Trials of a nanobody against a bacterial YCII-related domain-containing protein

Target sequence: MRYCLLLTAPEPAAGEISEEEMTSFQQAYQSYAASLEAAGVLRSADVLHPSSATTTVSMRTGSLQVQDGPFADTKEALAGVFVIDVADLDAALAWAEQCPGAQYGTIEIRPTAAAFLDGAWVR

Starting nanobody, numbered sequentially along its chain: QVQLVESGGGLVRTGGSLRLSCAASGSISRGAWTKWYRQAPGLQREWIATIVGPNFAIYASSVEGRFTGSRENEETVYLYLNNLEPEDTAVYYCEVLDLLRRESYWGQGTQVTVSS

Backbone model:
Amino acid sequence: MRYCLLLTAPEPAAGEISEEEMTSFQQAYQSYAASLEAAGVLRSADVLHPSSATTTVSMRTGSLQVQDGPFADTKEALAGVFVIDVADLDAALAWAEQCPGAQYGTIEIRPTAAAFLDGAWVR
Amino acid sequence: QVQLVESGGGLVRTGGSLRLSCAASGSISRGAWTKWYRQAPGLQREWIATIVGPNFAIYASSVEGRFTGSRENEETVYLYLNNLEPEDTAVYYCEVLDLLRRESYWGQGTQVTVSS
């Protein structure tokens, strides 16, 4: 079954993290992604830019609304997404527990209802 | 207002071990990170460790494999210094970086002296 692992965490401001610290974080996520790939369960992995780089788009009012910045001003932000294909929720939970982001943030494990693959929706 | 106190420093011989603690006098948010620095006489302050979760810490290459950080509870973080060498002699500082409140707190430091 396909699961989205959605990482939400507090964001350091510019200058709060040294270049060496950032490199160490990147290495931890490199190792995690490599372990998912070696197990054959990784489908995609995306680490997002800071939430200040967000643009929102809405037509809910009947006209185009475009704004810079996140939809809601929150203390924590979506920082990354891992998409995995594993047997069940227990397997997804085991992988989420090993994610570095589980130590300083929260991983939402969301089963995929449908994915658009090779020109069609797959359930 | 949060105040930090480092403790556990002292004099040890080469190859010895110490446990430093960083203790807060108030509530720190769950999003807070604890960072350790050291400053030897005549040198600039050097980052050595960042503890961001119960089982996740990152270290400077100069101390990796010898130093281990851990969070004991919401108010106390330890730094275990193993296989100490004379070049580890410095004043050790903790910083608590509260990412949710956008605040940084510093202790006044604890002296570590490693004799040959």
């Amino acid at each position: 079954m396909r699961y989205c692992l959605l990482l939400t965490a507090p964001e350091p401001a510019a200058g709060e993290i040294s270049e060496e610290e950032m490199t160490s974080f990147q290495q931890a996520y490199q190792s995690y992604a490599a372990s998912l790939e070696a197990a054959g369960v990784l489908r995609s992995a995306d680490v997002l830019h800071p939430s200040s780089a967000t643009t929102t788009v809405s037509m809910r009012t009947g006209s185009l609304q475009v704004q810079d910045g996140p939809f809601a001003d929150t203390k924590e932000a979506l920082a990354g997404v891992f998409v995995i294909d594993v047997a069940d929720l227990d397997a997804a939970l085991a992988w989420a527990e090993q994610c570095p982001g589980a130590q300083y943030g929260t991983i939402e494990i969301r089963p995929t209802a449908a994915a658009f693959l090779d020109g069609a929706w797959v359930r | 207002q949060v105040q930090l106190v480092e403790s556990g420093g002292g004099l040890v011989r080469t190859g010895g071990s110490l446990r430093l603690s960083c203790a807060a006098s108030g509530s720190i948010s769950r999003g807070a990170w604890t960072k350790w620095y050291r400053q030897a006489p005549g040198l600039q302050r050097e980052w050595i460790a960042t503890i961001v979760g119960p089982n996740f810490a990152i270290y400077a290459s100069s101390v990796e494999g010898r130093f281990t950080g851990s969070r004991e509870n919401e108010e106390t973080v330890y730094l275990y210094l193993n296989n100490l060498e004379p070049e580890d002699t410095a004043v050790y500082y903790c910083e608590v970086l509260d990412l949710l409140r956008r605040e940084s707190y510093w202790g006044q430091g604890t002296q570590v002296t490693v004799s040959s």

Every structure here was computed, and every binding outcome was inferred from those structures rather than measured.

Trial 1 made the changes F56I/L99Y in the binder. F56, in CDR2, lay against target F25, A28, P100, Q103 and Y104, while L99, in CDR3, rested on target P10 and P12. The pair was predicted to be very detrimental to binding relative to the starting design. The complex could not be modelled reliably, so there were no new contacts to interpret, and neither change could be singled out.

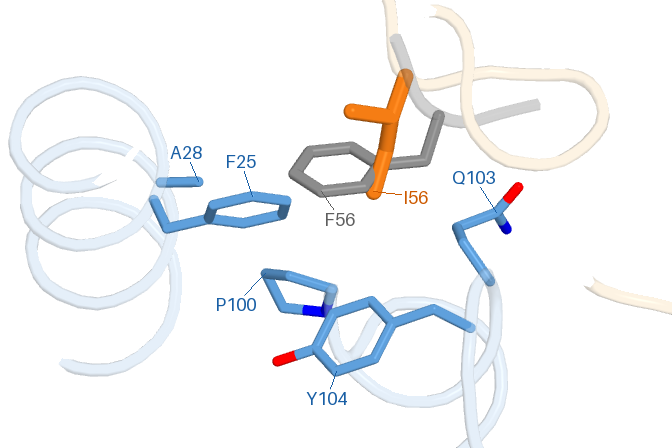
F56I beside target F25, A28, P100, Q103 and Y104, with the old side chain gray, the new one orange and the target's residues blue. In every panel, a dashed line is a polar contact in that particular model; some don't hold up in repeat predictions, and the text doesn't count them.

Trial 2 tested I58V in CDR2, where the isoleucine touched E21, S24 and F25 on a target helix. Introduced into the starting binder, the change was a predicted improvement, and it was carried forward. Valine kept S24 and F25 but let go of E21, and binder S61 gained a hydrogen bond to target E20. The shorter side chain may have let this stretch settle differently against the helix.

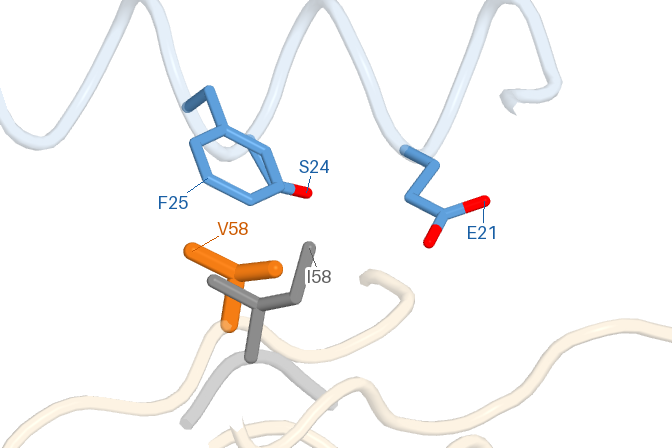
I58V beside target E21, S24 and F25.

Trial 3 combined P54V/F56I in CDR2. P54 only grazed target Q103, while F56 covered the patch around target F25 and Y104. The result was expected to bind far more loosely than the best design so far. V54 formed a backbone hydrogen bond to target Q103, but I56 no longer reached target A28 or Y104, and binder W33 lost target P12. A branched side chain probably covered this patch less well than a flat ring, although removing the rigid proline may also have mattered.

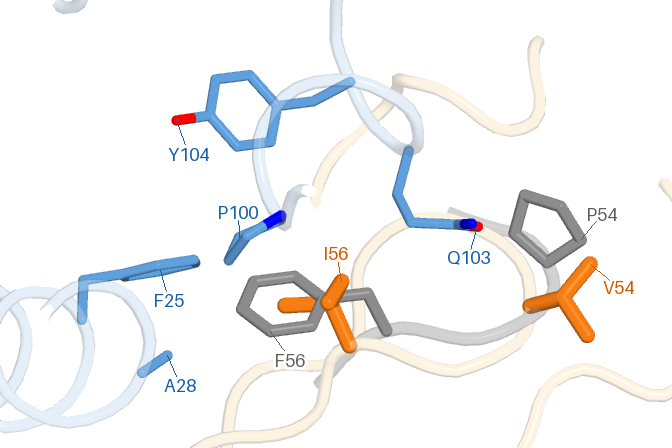
P54V/F56I beside target F25, A28, P100, Q103 and Y104.

Trial 4 introduced K35P/V58Y. K35, in CDR1, formed a salt bridge with target E21 and a hydrogen bond to the backbone of target E16, and V58 touched target S24 and F25. Predicted affinity was far lower than for the best design so far. The binder shifted, with Y58 now against target A28 and P100 and hydrogen-bonded to the backbone of target Q98. P35 hardly reached target S24, and binder W33 left target P12 and I17. Losing the charged anchor, adding bulk at 58, or both could have displaced the binder.

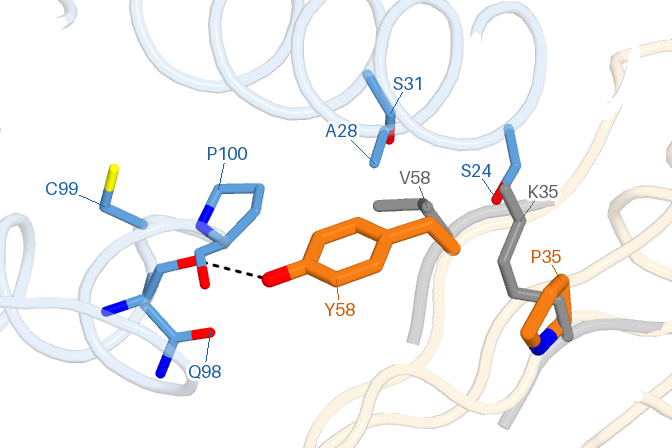
K35P/V58Y near target S24, A28, Q98 and P100, with the old binder laid onto the new pose.

Trial 5 tested N55D in CDR2, where the asparagine made a backbone hydrogen bond to target Q103. In the prediction, the variant was about equivalent to the best design so far, and it was not kept. Aspartate made the same bond, as one might expect of a similarly shaped residue in a contact that ran through the backbone.

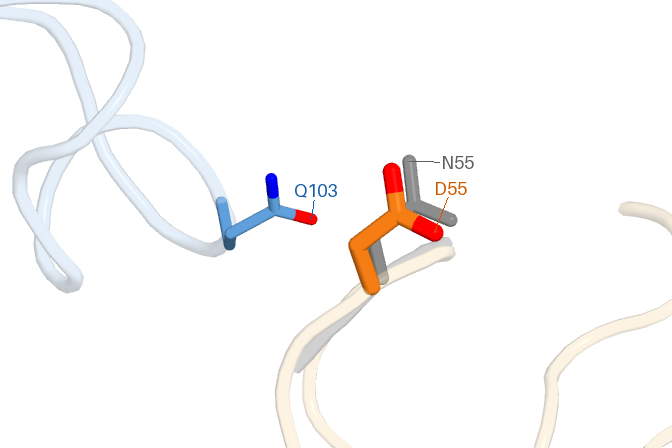
N55D beside target Q103.

Trial 6 tested R102M in CDR3. The arginine formed a salt bridge with target E16 and a hydrogen bond to the backbone of target E11. In silico, the change made little difference to binding. Methionine found no lasting partner, and binder L100 lost target P10. The arginine's bonds may have been worth little because water competes well for exposed charged groups.

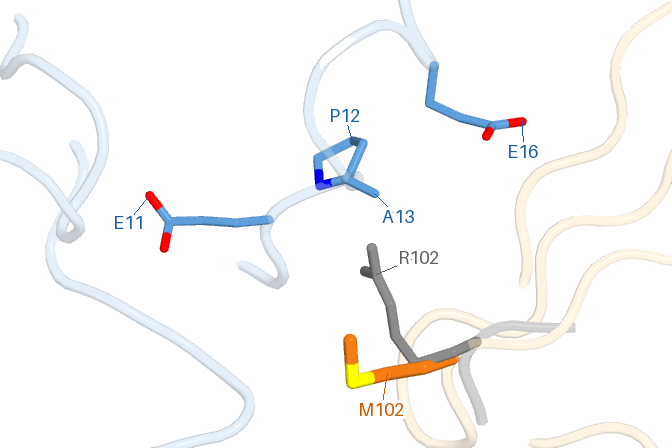
R102M beside target E11, P12, A13 and E16.

Trial 7 paired F56R/L97I. F56 occupied its largely nonpolar patch, and L97, in CDR3, lay against target E16. Relative to the best design so far, the pair was predicted to harm binding severely. R56 held only target P100 and Q103, and I97 just brushed target E16, though binder W33 gained target Y104. A flexible, charged side chain was probably a poor replacement for the ring, but it was not tested alone.

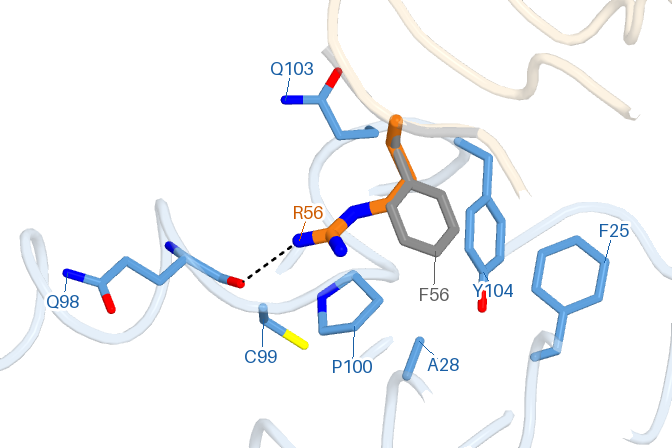
F56R beside target F25, A28, P100, Q103 and Y104.

Trial 8 made P54N/F56V, replacing the proline at the edge of target Q103 and the ring that reached from target F25 to Y104. Together they were a predicted setback for binding. N54 gained a backbone hydrogen bond to target Q103 while binder N55 lost its own. V56 missed target A28 and Y104, and binder V52 lost target F25. As in trial 3, reduced coverage of the patch was a plausible cause.

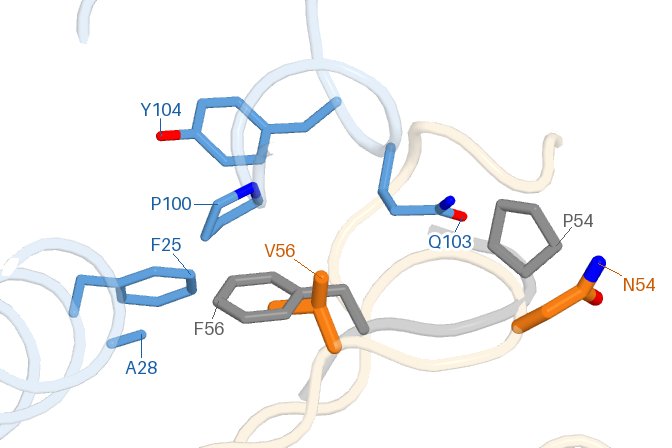
P54N/F56V beside target F25, A28, P100, Q103 and Y104.

Trial 9 combined F56I/V58P, at two positions that both touched target F25, with V58 also meeting target S24. The variant was modelled as a much looser binder than the best design so far. I56 kept all of the ring's partners except target A28. P58 touched target E21 and S24 but not F25, and binder Y59 lost its backbone hydrogen bond to target S24. Proline may have distorted this strand, and a small side chain can touch the same residues as a ring while covering less of them.

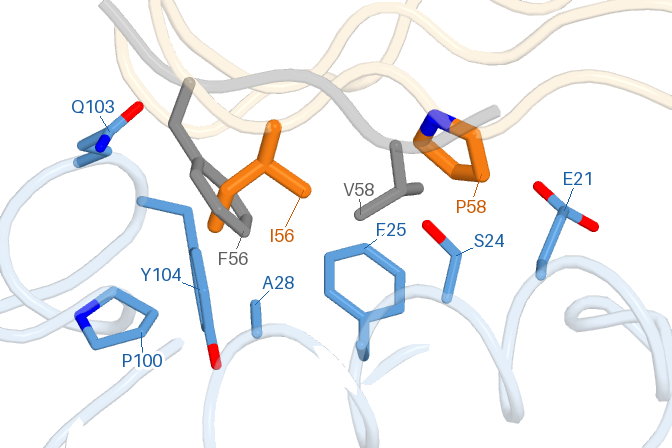
F56I/V58P beside target E21, S24, F25, A28, P100, Q103 and Y104.

Trial 10 tested L100V/R102S in CDR3. L100 touched target P10 and K75 and made a backbone hydrogen bond to K75, while R102 bonded to target E11 and E16. Computed affinity was similar to that of the best design so far, which stayed in place. V100 retained only the backbone bond, S102 had no persistent contact, and binder S61 lost a hydrogen bond to target E20. These CDR3 side chains apparently contributed little.

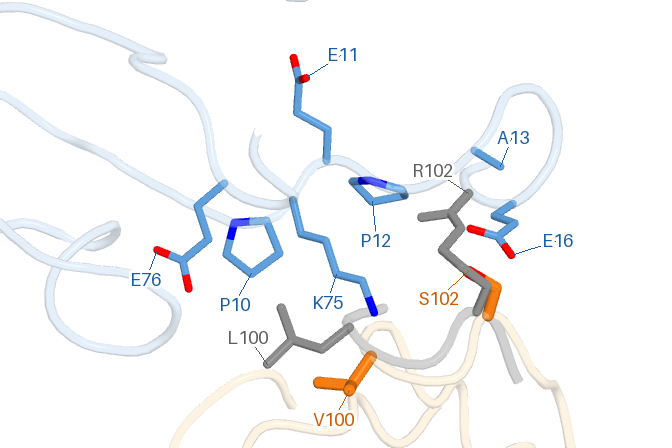
L100V/R102S beside target P10, E11, E16 and K75.

Trial 11 paired V52L/N55D in CDR2. V52 sat against target F25 and Y104, and N55 made its backbone bond to target Q103. The prediction came out about level with the best design so far, and neither change was kept. Both new residues preserved the old contacts, suggesting room for a slightly larger hydrophobic side chain at 52.

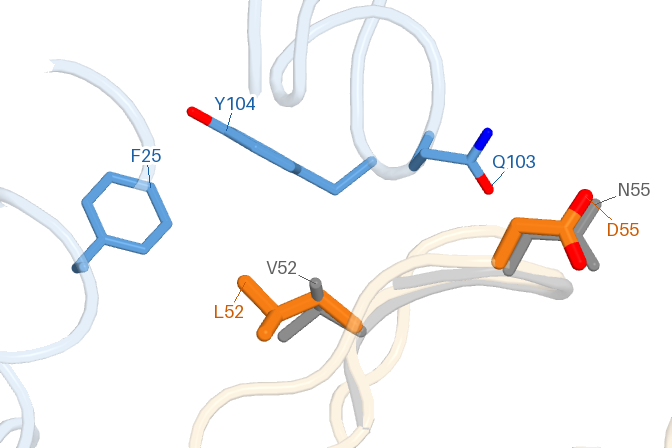
V52L/N55D beside target F25, Q103 and Y104.

Trial 12 introduced F56Y/Y59P in CDR2. F56 covered the patch around target F25 and Y104, and Y59 made a backbone hydrogen bond to target S24. The computed check showed an upgrade in binding, and both changes were carried forward. Y56 kept target F25, P100, Q103 and Y104 but not A28. P59 only skimmed target E20, and binder V58 traded target F25 for E21. Tyrosine preserved the aromatic face and proline may have stiffened the backbone, but the contacts did not explain the gain.

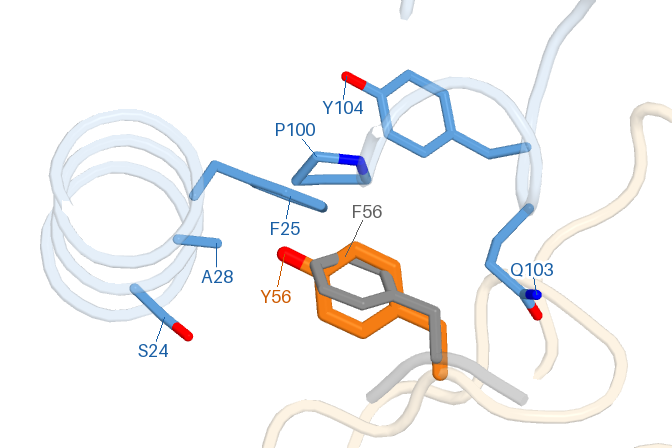
F56Y beside target S24, F25, A28, P100, Q103 and Y104.

Trial 13 made V52L/Y56F in the updated binder. Both old residues touched target F25 and Y104, and Y56 also met target P100 and Q103. The pair was predicted to be detrimental relative to the best design so far. L52 kept the same partners and F56 regained target A28, while binder V58 lost target E21. Since V52L had been tolerated in trial 11, this hinted that tyrosine suited position 56 better than phenylalanine, though no trial isolated that difference.

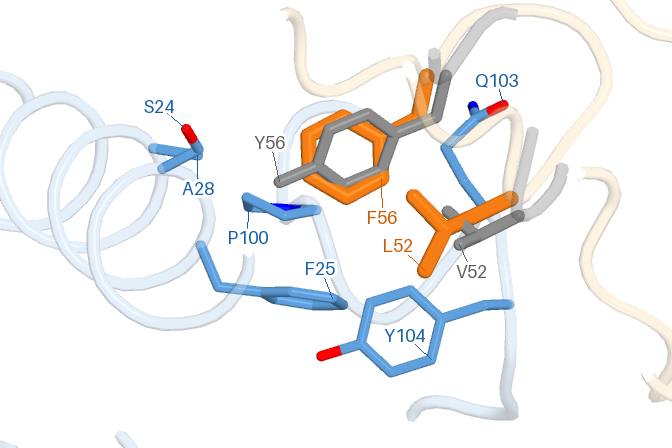
V52L/Y56F beside target F25, A28, P100, Q103 and Y104.

Trial 14 tested A32S in CDR1, at an alanine with no regular contact with the target. The change was predicted to be neutral for binding and was not kept. Serine also stayed clear of the target, so its hydroxyl presumably had nothing to add.

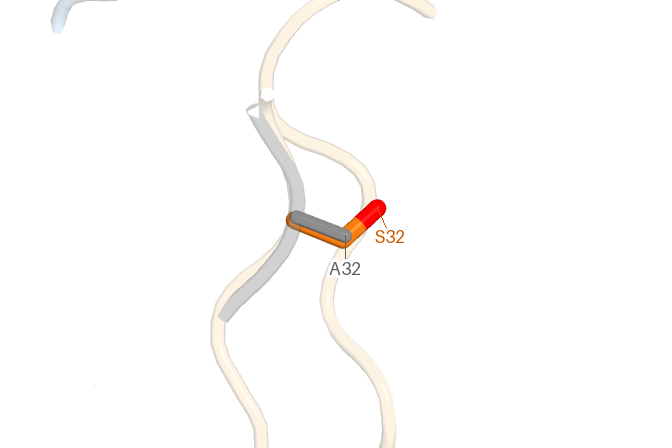
A32S, with no target residue close enough to be drawn.

Trial 15 returned to N55D, now next to binder Y56, with the asparagine still making its backbone bond to target Q103. The variant was expected to bind about as tightly as the best design so far. The bond persisted, and the added negative charge again seemed unimportant.

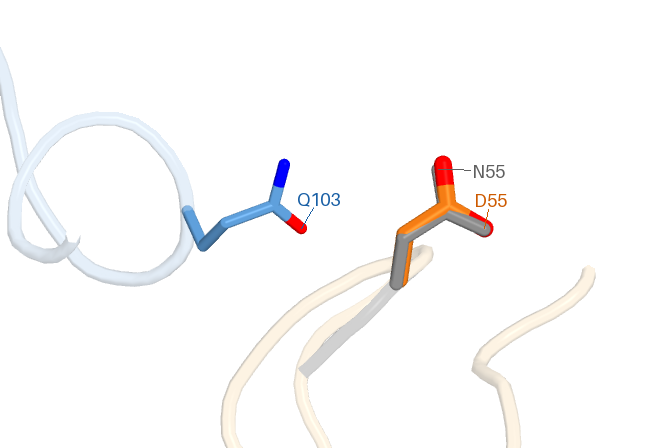
N55D beside target Q103.

Trial 16 combined N55D/R101K. N55 bonded to target Q103 through the backbone, while R101, in CDR3, had no stable partner on the target. Predicted affinity was close to that of the best design so far, which was retained. D55 kept the bond and K101 remained unengaged, consistent with a conservative swap that left the interface alone.

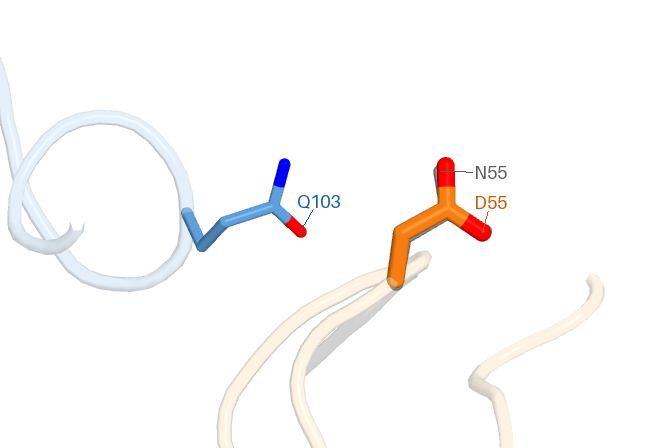
N55D beside target Q103.

Trial 17 made V58I/L97I. V58 by now touched target E21 and S24, and L97 lay against target E16. The variant was predicted to bind better than the best design so far, and both changes were carried forward. I58 recovered target F25 while keeping E21 and S24, and I97 still met target E16. The extra methyl group at 58 may have restored useful hydrophobic contact, though L97I could share the credit. Valine had been favored in trial 2, so the preference may have depended on the neighboring binder residues Y56 and P59.

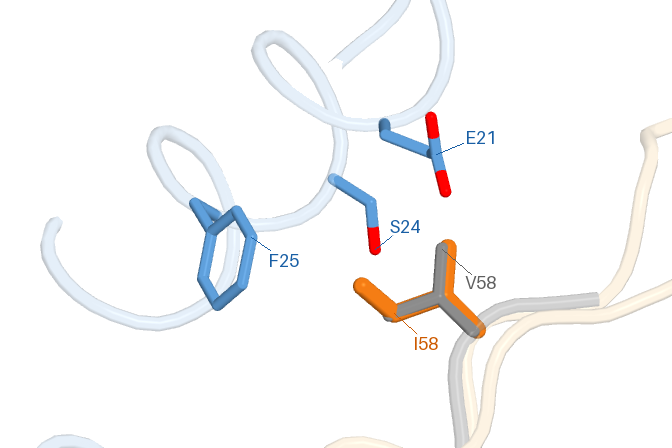
V58I beside target E21, S24 and F25.

Trial 18 tested N55I/Y56L. N55 made its backbone bond to target Q103, and Y56 lay against target F25, P100, Q103 and Y104. In silico, this was a large downgrade in binding. I55 kept the bond and added side-chain contact with Q103, and L56 gained a backbone bond to the same target residue but lost F25. Extra contact with Q103 apparently could not replace the ring, although isoleucine at 55 may have carried its own cost.

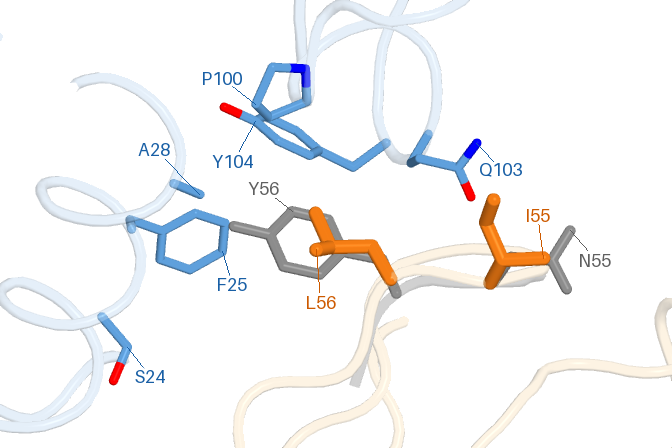
N55I/Y56L beside target F25, P100, Q103 and Y104.

Trial 19 paired T50K/R102M. T50, in CDR2, hydrogen-bonded to target E21, and R102 bonded to target E11 and E16. The pair was predicted to be highly detrimental relative to the best design so far, and no dependable binding pose emerged. Because R102M alone had been neutral in an earlier background, T50K was the likelier cause. Lysine might seem a good partner for a glutamate, but it may have been too long here, and binder K35 already paired with target E21.

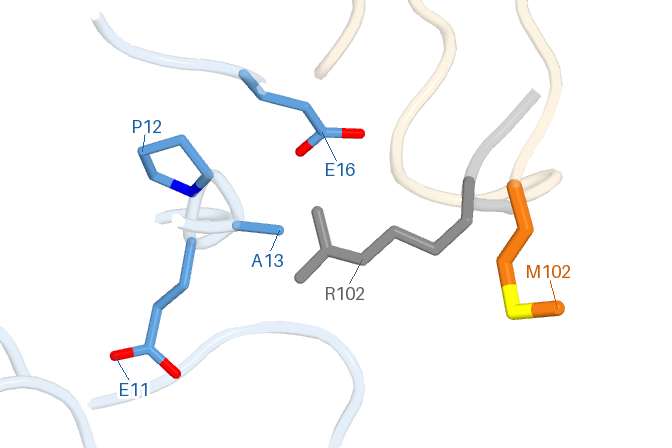
R102M near target E11, P12, A13 and E16, with the variant laid onto the earlier design's pose.

The best design overall came from trial 17 and differed from the start by F56Y/Y59P/L97I, position 58 having returned to isoleucine. It was predicted to bind far better than the starting nanobody, with a confidently modelled interface.

Final sequence: QVQLVESGGGLVRTGGSLRLSCAASGSISRGAWTKWYRQAPGLQREWIATIVGPNYAIPASSVEGRFTGSRENEETVYLYLNNLEPEDTAVYYCEVIDLLRRESYWGQGTQVTVSS

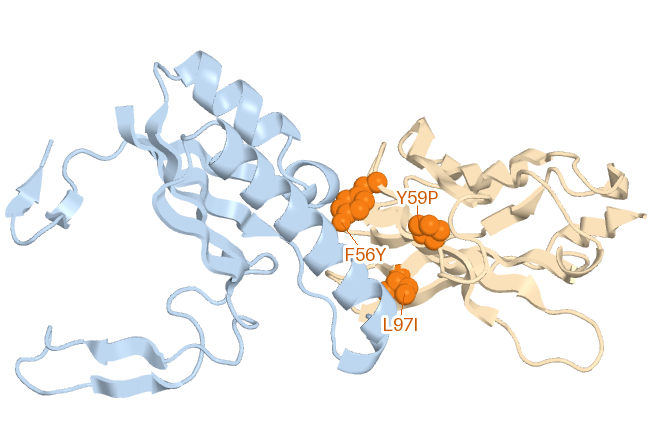
The whole final complex, with the target pale blue, the binder pale orange and the side chains that differ from the start shown as orange spheres.

For this target, the predictions favored an aromatic ring at binder position 56, probably tyrosine, across target F25, P100, Q103 and Y104. Every variant with isoleucine, valine, leucine or arginine there fared worse, although each carried a second change. Around the ring, they favored medium-sized hydrophobic side chains: valine at 52, with leucine tolerated in one background, and isoleucine or valine at 58, depending on its neighbors. Proline at 59 and isoleucine at 97 each arrived as half of a favorable pair.

The modelled interface also relied on binder K35 and the short, polar T50 meeting target E21. Binder W33 covered target P12, I17 and F25, and binder W47 and S61 met target E20, though these residues were never varied. Positions 32 and 101 tolerated conservative swaps, 55 accepted aspartate, and 100 and 102 could give up their side-chain contacts at little predicted cost. The predictions argued against removing the ring at 56 and, less certainly, against lysine at 50, proline at 35, tyrosine or proline at 58, and replacing the proline at 54.